# Minibinder variants against a Pseudomonadota prophage protein

The binder covered a mostly helical face of a prophage protein from Pseudomonadota. This surface ran from a hydrophobic patch near the target's N-terminus, past a stretch rich in glycine and alanine, to a rim of arginines and histidines.

Target sequence: MSGKYTPETLLPALRLFIEARNKANAAGFPDNGGAIHSVERIIDVLCIRVKYGLTHVNNLKKMPTAECSIGAYEARQRGDAHLLRIEHVMPQRAFAKKIIDIVEEGATDEEIIAFIEQNYRLVLLNTEETSMLNLKNRSRISPDRLGEAGIVMYQGSA

Starting binder, 65 residues: QLSRAYSDAQDQRLFAELDAYRDDLRRQAEEAGVEETETGSYFYAIDPDEDLDRMFRTLRRALGQ

A model of the two together, with the target as the first chain:
């Protein structure tokens, strides 16, 4: 629950690292190293803090309100938490690119936060579902990536 | 302020140190058996606050702080 870095700290840092990365690219350094990966890491942490209030993504497995597949729900009911996996509904690299794009287009902090709240989504899967997803849809960007892999979401009574 | 803080040498140092750090993260993930994804299975191996601490220290060093 407690995290050292809040969105108020992470958003200025994100902007600084994007500018550092862009300056390196303009100076001829390749855009495949630590600078771009550090930008993506800040985005990952920011999204988890903004959407779920978590400091560690693995704590999603402890959230009763976490979205899960039928397979993940059944594994949790059996006490097989070790079979749970966390999946980005939109692949994180694709989501990070969208964040970078809106920042470069001049998005305000409020607009970035709203984009995350509206579009960032994590779900729990079981290991079998993750394996199937990796075989069929590993890097594909699709609005129904999970359904195309045969994954059915649990529609709990909440 | 960022453009004032960066020279070609500072950019090279920042880039090299971030590369070294990401290689270290990759090694730690492999030791923990964490599946790599396109963006971030490193989450499972490394505490995010520790990861950010190292990234921000690297930036501060590059800026001469």

All structures and outcomes here were predicted by computation, and none was checked by experiment. Each trial edited the running best and was compared with it, and edits were carried forward only where stated. Edited residues always belong to the binder, and the partners they touch belong to the target.

## The hydrophobic patch and its surroundings

Trial 1 made L59F in the binder's third helix, where Leu59 lay against target Phe17. The modelled interface after this edit was plausibly more stable, and L59F was carried forward. Phe59 kept the same partner, although binder Leu52 lost touch with target Leu10. An aromatic ring probably offered Phe17 a broader surface than leucine had.

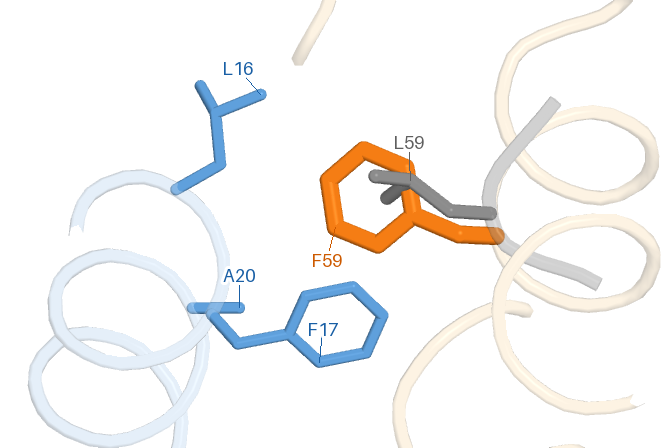
L59F beside target Leu16, Phe17 and Ala20, with the old side chain in gray, the new one in orange and target residues in blue. Dashes in these pictures mark polar contacts in a single prediction; a bond that most other predictions lack is treated as absent in the text.

Trial 2 made T37Q/E38Y/D49W/F56Y. Loop residues Thr37 and Glu38 had no lasting partners, while in the third helix Asp49 touched target Lys4 and Phe56 touched Tyr5, Ala13 and Phe17. The prediction: a far worse binder. The variant could not be placed reliably on the target, so contacts offered no explanation. Burying a hydroxyl at position 56 was one possible cost.

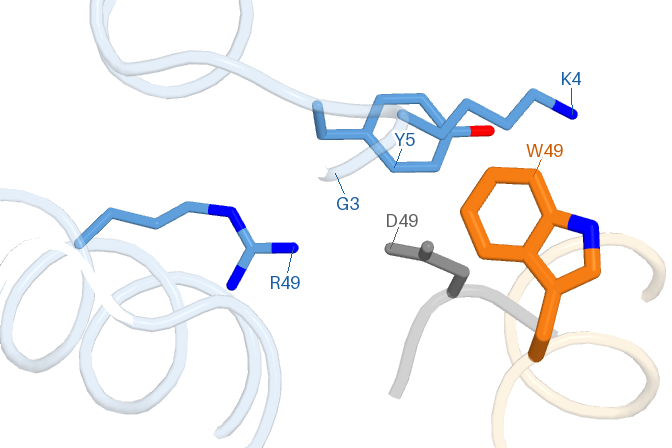
D49W near target Lys4, Tyr5 and Arg49, with the variant laid onto the earlier design's pose.

## The surface around target Gly34

Trial 3 made Y6L/D8A/R22F/D51I. Tyr6 touched target Lys23, Asp8 had no steady partner, Arg22 in the first helix lay over Gly33, Gly34 and His37, and Asp51 formed a salt bridge with Arg41. With these edits, predicted binding went up, and all four were kept. Phe22 covered target Gly34, His37, Ser38 and Arg41, and Ile51 leaned on Arg41. The Leu6 backbone hydrogen-bonded to Lys23, and Ala8 grazed Ala27. Replacing a positive charge near Arg41 with a flat ring may have helped, but no edit was isolated.

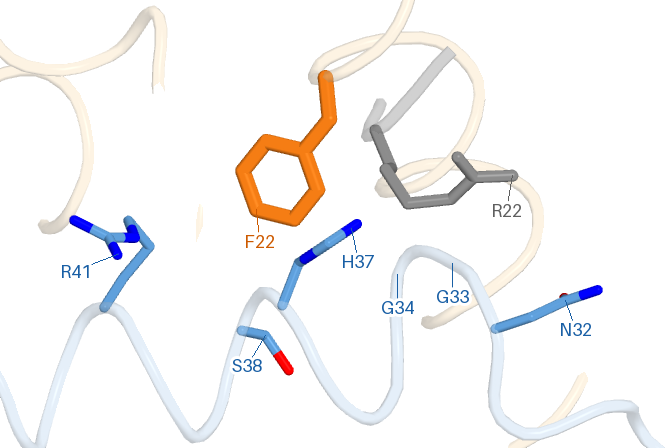
R22F among target Gly34, His37, Ser38 and Arg41.

Trial 4 made F15W/E35L. Phe15, in the first helix, nestled among target Phe17, Ala20, Arg21, Ala24, Gly34 and Ala35, and loop residue Glu35 formed a salt bridge with Arg85. The computed interface was plausibly less stable. Trp15 lost Phe17 and Arg21, Leu35 only brushed Thr130, and the binder shifted, breaking the hydrogen bond from its Asp19 to target Gly34. Either an oversized ring or the missing salt bridge could have been responsible.

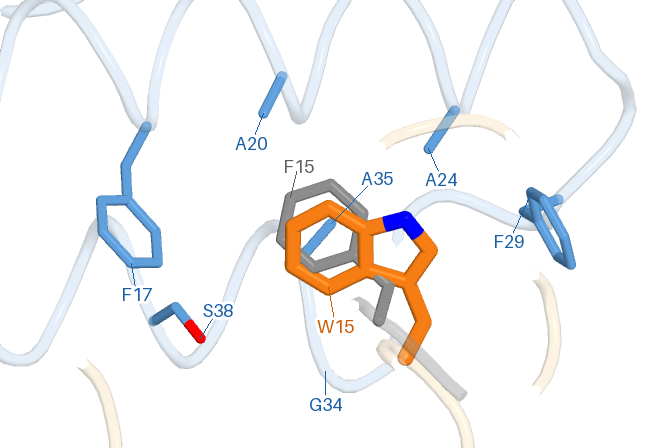
F15W with target Phe17, Ala20, Ala24, Gly34 and Ala35.

## The binder's third helix and the target's N-terminus

Trial 5 made A8Y/D49Y/D53E/M55V. Ala8 grazed target Ala27, both aspartates engaged Lys4 and Tyr5, and Met55 reached Phe17, Ser38, Arg41 and Ile42. The expected result: a much worse binder. Tyr8 still only grazed Ala27, Tyr49 turned toward target Thr55 and His56, and Glu53 kept the polar bonds to Lys4 and Tyr5. Val55 lost Arg41 and Ile42, which suggested that a short, branched side chain underfilled this site, though the other edits may have contributed.

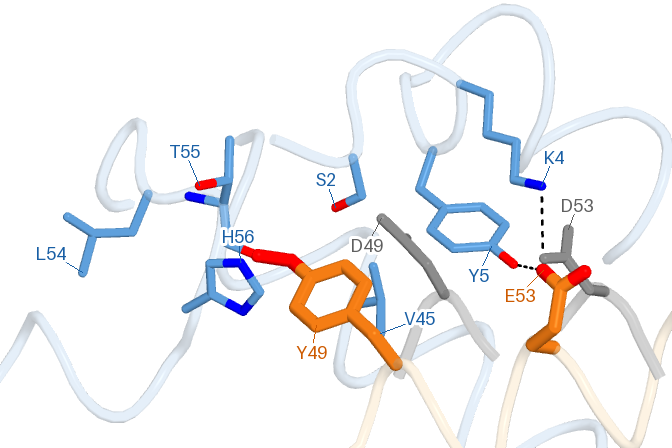
D49Y/D53E near target Lys4, Tyr5, Val45, Thr55 and His56.

Trial 6 made F56V/F59D. Phe56 rested on target Tyr5, Ala13, Phe17 and Ile42, and Phe59 on Leu16 and Phe17. With this pair, predicted binding fell steeply. No dependable arrangement of the complex emerged. Removing two rings and bringing a charge to a hydrophobic patch probably dismantled the core of the interface.

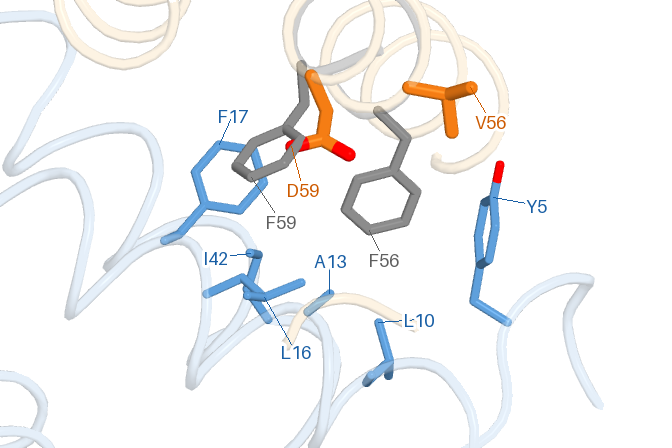
F56V/F59D laid onto the earlier design's pose, with target Tyr5, Ala13, Leu16, Phe17 and Ile42.

Trial 7 made D53Y alone. Asp53 had a salt bridge to target Lys4 and a hydrogen bond to Tyr5. The modelled interface was plausibly as stable as before. Tyr53 made only glancing contact with both, so those polar bonds apparently added little, perhaps because water competed for them.

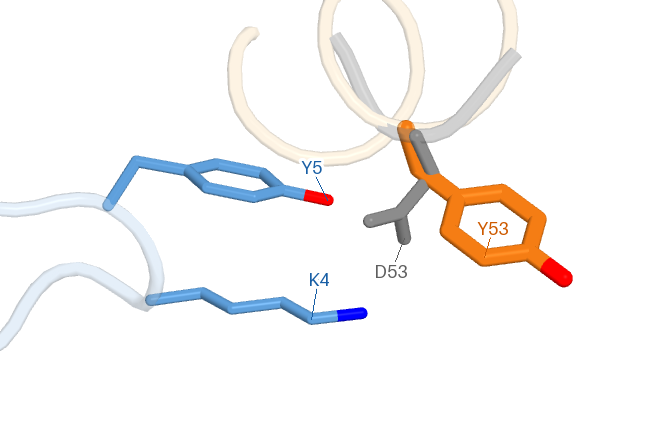
D53Y beside target Lys4 and Tyr5.

## The binder's first helix and its loops

Trial 8 made D11T/T39P. Asp11, in the first helix, touched target Ala20 and Lys23, and loop residue Thr39 brushed Gln92. The prediction: a better binder, which became the running best. Thr11 touched only Ala20, Pro39 had no steady partner, and binder Asp19 moved its packing from target Gly33 to Asn32. These contacts did not explain the gain, although a neutral residue beside Ala20 or a stiffer loop might have helped.

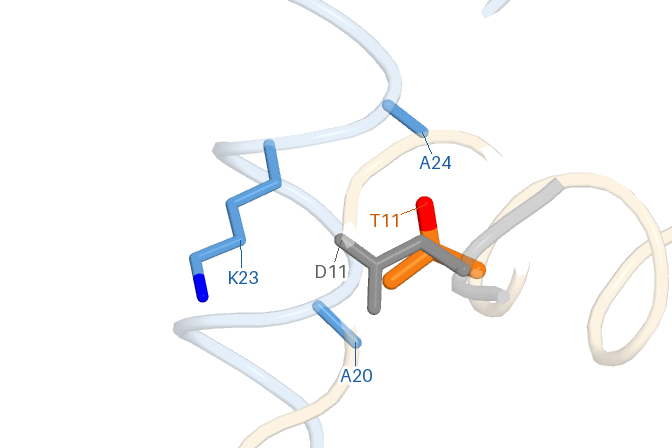
D11T with target Ala20, Lys23 and Ala24.

Trial 9 made A8M/F15M/F43W/I46S. Ala8 skimmed target Lys23, Ala27 and Phe29, and Phe15 sat among Ala20, Arg21, Ala24, Gly34 and Ala35. Phe43, in the second helix, lay on Arg41, and Ile46 grazed His56. With these edits, computed binding stayed put. Met8 settled on Lys23, Met15 exchanged Arg21 and Gly34 for Phe29, and Trp43 and Ser46 kept the earlier partners. Flexible methionine seemed an adequate substitute at position 15, unless gains and losses had cancelled.

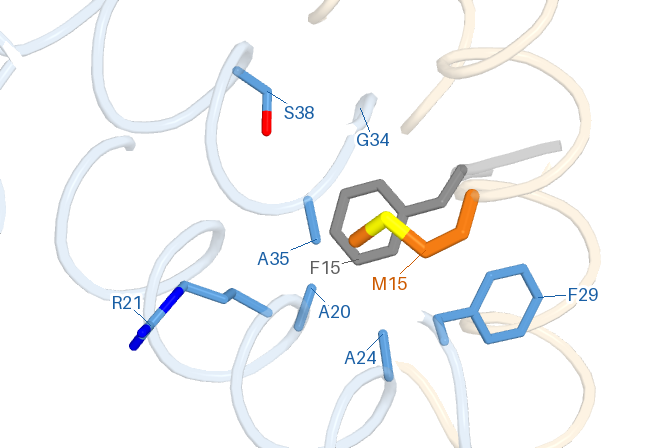
F15M among target Ala20, Arg21, Ala24, Phe29 and Ala35.

## Between target Phe17 and His37

Trial 10 made L6F/D19I/E35R/F56M. The Leu6 backbone bonded to target Lys23, Asp19 hydrogen-bonded to the backbone of Gly33 and Gly34, Glu35 had no lasting contact, and Phe56 touched Tyr5, Ala13 and Phe17. The predicted interface was plausibly less stable. Phe6 added Glu19 and Ala20, Ile19 kept its neighbours without the hydrogen bonds, Arg35 stayed free, and Met56 retained all three partners. The contacts did not single out a cause.

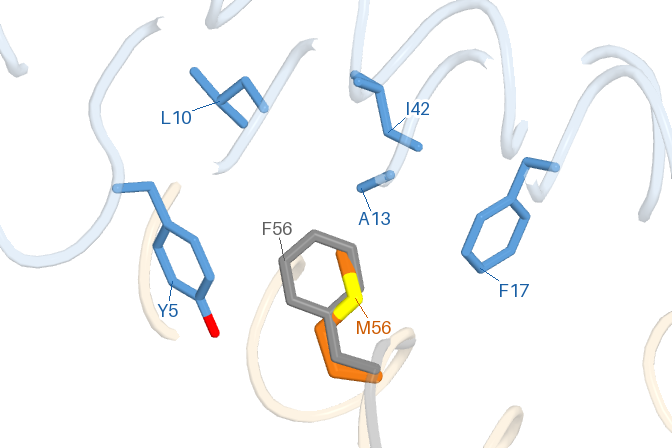
F56M with target Tyr5, Ala13, Phe17 and Ile42.

Trial 11 made F22R/M55W. Phe22 covered target Gly34, His37 and Ser38, and Met55 lay among Phe17, Ser38, Arg41 and Ile42. The computed result: a far worse binder. Arg22 held only His37, whereas Trp55 kept methionine's partners and added a hydrogen bond to the Ser38 backbone. Reduced coverage and a restored positive charge at position 22 were likely costs, and tryptophan may have crowded its site.

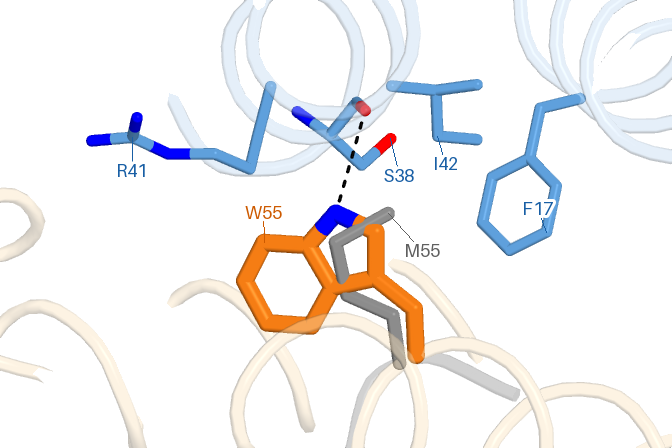
M55W among target Phe17, Ser38, Arg41 and Ile42.

Trial 12 made R4D/F22M/E38D/F56I. Arg4 brushed target Leu16, and Glu38 hydrogen-bonded to His88 close to the like-charged Glu87. Phe22 covered Gly34, His37 and Ser38, and Phe56 met Tyr5, Ala13 and Phe17. With these edits, expected binding dropped sharply. The binder shifted, Asp4 came near the negative charge of target Glu19, and Asp38 lost the hydrogen bond. Met22 gave up Gly34, and Ile56 reached only Tyr5. Repulsion and thinner packing probably acted together.

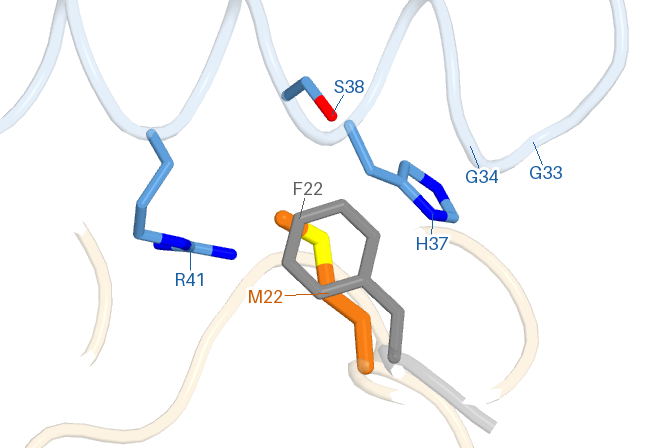
F22M beside target Gly34, His37 and Ser38.

Trial 13 made D19A/F56L. Asp19 touched target Asn32 and bonded to the Gly33 and Gly34 backbone, while Phe56 lay on Tyr5, Ala13 and Phe17. The modelled interface plausibly remained as stable as before. Ala19 lost the hydrogen bonds and Leu56 touched only Tyr5, but binder Phe15 gained target Phe17. Neither those bonds nor the ring at position 56 appeared indispensable, perhaps because nearby packing adjusted.

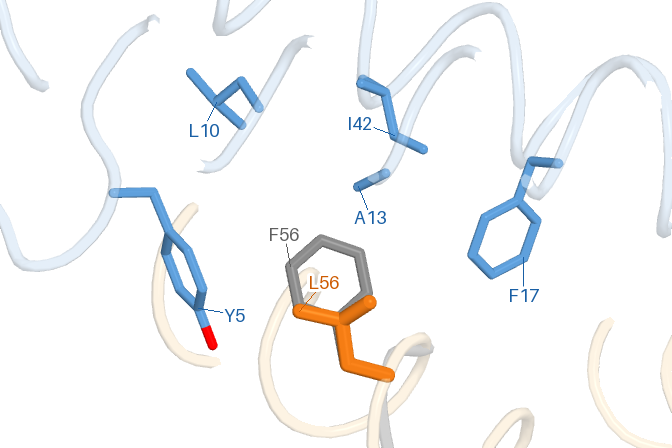
F56L with target Tyr5, Ala13 and Phe17.

Trial 14 made L6I/F22V/F43M/D53E. Leu6 bonded through its backbone to target Lys23, Phe22 covered Gly34, His37 and Ser38, Phe43 lay on Arg41, and Asp53 engaged Lys4 and Tyr5. The prediction: a worse binder. Ile6 added Ala20 and Met43 added His37, while Glu53 lost Tyr5 and Val22 retained only His37. Since position 53 had already tolerated losing its bonds, valine's short reach was the likelier cause.

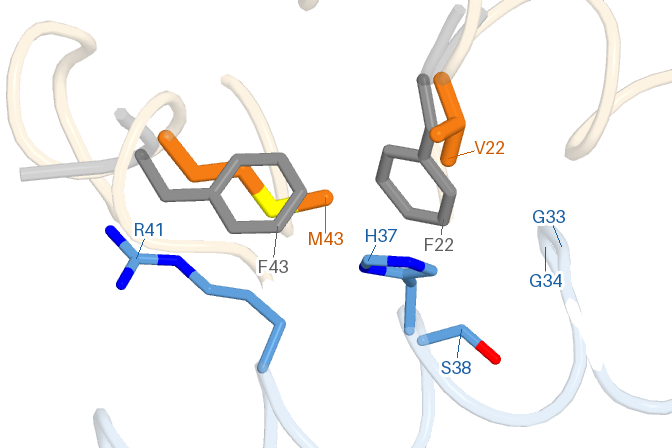
F22V/F43M near target Gly34, His37, Ser38 and Arg41.

## The first and third helices of the binder

Trial 15 made D19N/D53M. Asp19 bonded to the backbone of target Gly33 and Gly34, and Asp53 to Lys4 and Tyr5. With both replaced, predicted binding held steady. Asn19 merely rested on Asn32, and Met53 skimmed Lys4 and Tyr5. Once again these polar bonds seemed dispensable, possibly because they repaid little more than the cost of shedding water.

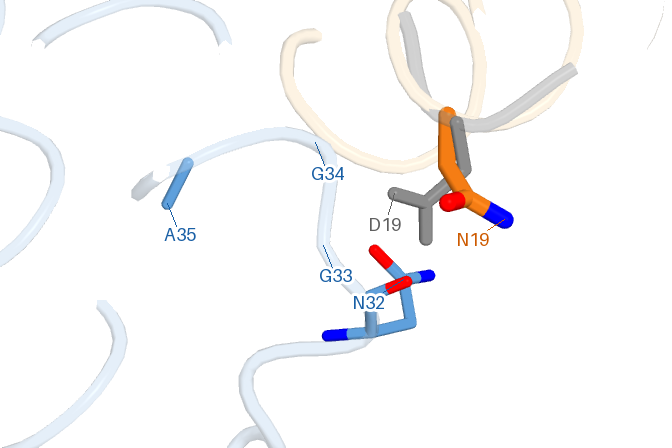
D19N beside target Asn32, Gly33, Gly34 and Ala35.

Trial 16 made T11A/L14V in the first helix, where Thr11 touched target Ala20 and Leu14 touched Phe17. The computed interface was plausibly more stable, and both edits joined the running best. Ala11 stayed on Ala20, while Val14 had no steady partner. Binder Leu6, Ala8 and Phe15 gained target Ala20, Lys23 and Phe17 respectively, though Phe15 lost Ala24. Smaller side chains may have let the helix settle more snugly, and alanine also favors helical structure.

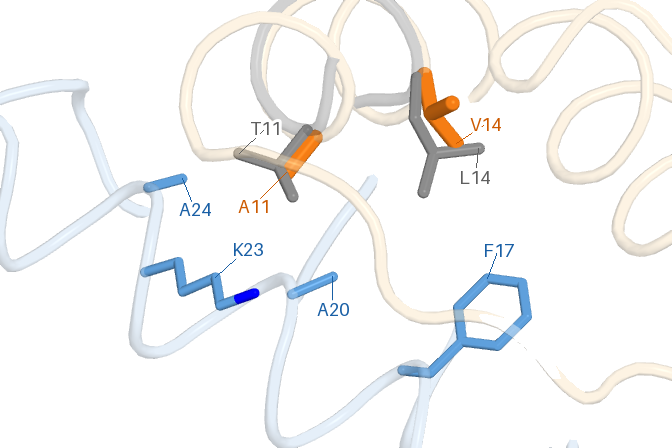
T11A/L14V with target Phe17, Ala20, Lys23 and Ala24.

Trial 17 made F22I/F56A. Phe22 spanned target Gly34, His37 and Ser38, and Phe56 touched Tyr5, Ala13, Phe17 and Ile42. The expected result: a worse binder. Ile22 kept only His37, and Ala56 scarcely reached Tyr5. Both edits probably left surface uncovered, and their shares of the loss could not be separated.

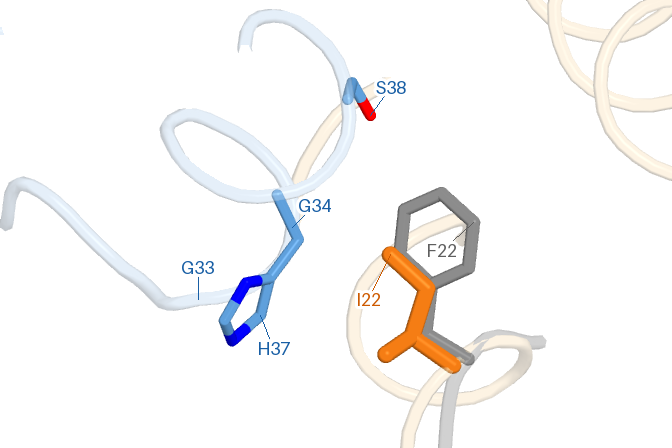
F22I beside target Gly33, Gly34, His37 and Ser38.

## The edges of the interface

Trial 18 made A5P/T37Y/E38S/A62Y. Ala5 lightly touched target Leu16, Glu19 and Lys23, and Thr37 brushed Arg85, Asn134 and Arg138. Glu38 bonded to His88 near Glu87, and Ala62 had no steady partner. With these edits, modelled binding stayed about level. Pro5 settled on Leu16 and Glu19, and Tyr37 lay against Arg85 and Thr130 with hydrogen bonds to Ile86 and Asn134. Binder Ser38 shed both the hydrogen bond and the like-charge pairing, and Tyr62 remained free. The added contacts may have been too exposed to matter.

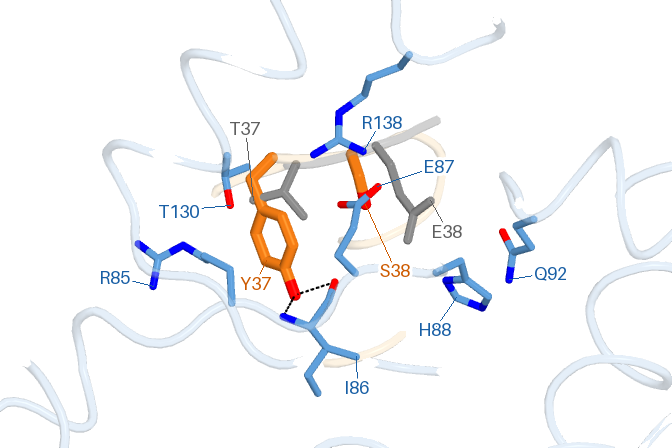
T37Y/E38S near target Arg85, Ile86, Glu87, His88 and Thr130.

Trial 19 made D49Y alone. Asp49 touched target Lys4 and Tyr5, bonded to the Lys4 backbone and formed a salt bridge with Arg49. The predicted interface was plausibly about as stable as before. Tyr49 lay against Lys4, Tyr5 and Thr55 and hydrogen-bonded to Arg49 and the Tyr5 backbone, apparently an even exchange. This suggested that the large loss in trial 5 had come mainly from its other edits.

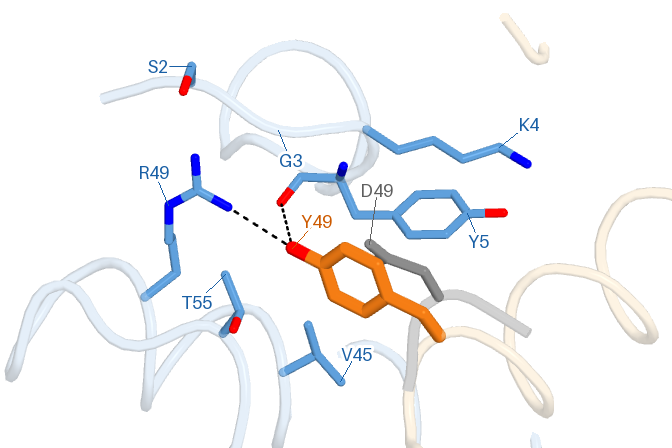
D49Y with target Lys4, Tyr5, Arg49 and Thr55.

## The whole interface

The best design overall came from trial 16 and was predicted to bind far better than the start, with a confidently modelled interface. Relative to the start it carried Y6L/D8A/D11A/L14V/R22F/T39P/D51I/L59F.

Final sequence: QLSRALSAAQAQRVFAELDAYFDDLRRQAEEAGVEETEPGSYFYAIDPDEILDRMFRTFRRALGQ

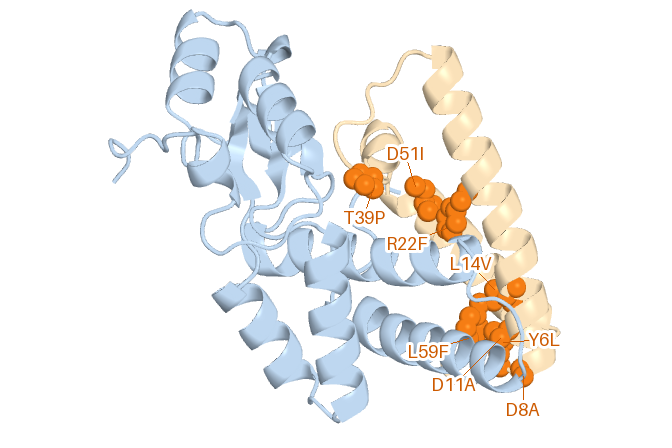
The whole final complex, with the target in pale blue, the binder in pale orange and side chains that differ from the start as orange spheres.

The predictions favored a binder that covered target Phe17 and the stretch from Gly34 to Ile42 with well-fitted hydrophobic side chains. Binder positions 15, 22, 55, 56 and 59 appeared to carry the interface, although only the gain from Phe59 was isolated. Phenylalanine suited position 22, where it spanned target Gly34, His37 and Ser38, and methionine suited position 55. Phenylalanine also served at 15 and 56, with methionine tolerated at 15 and leucine at 56 alongside other edits. Small residues at 11 and 14 were favored as a pair, and the aspartates at 8, 11 and 51 all gave way to neutral residues in improved variants.

Polar bonds from binder positions 19, 49 and 53 were replaceable, and extra contacts at the edge brought no predicted gain. The predictions argued against arginine or non-aromatic residues at 22, valine or tryptophan at 55, small or β-branched residues at 56, tryptophan at 15, and negative charge beside target Phe17 or Glu19, with the caution that each of these was tried only together with other edits.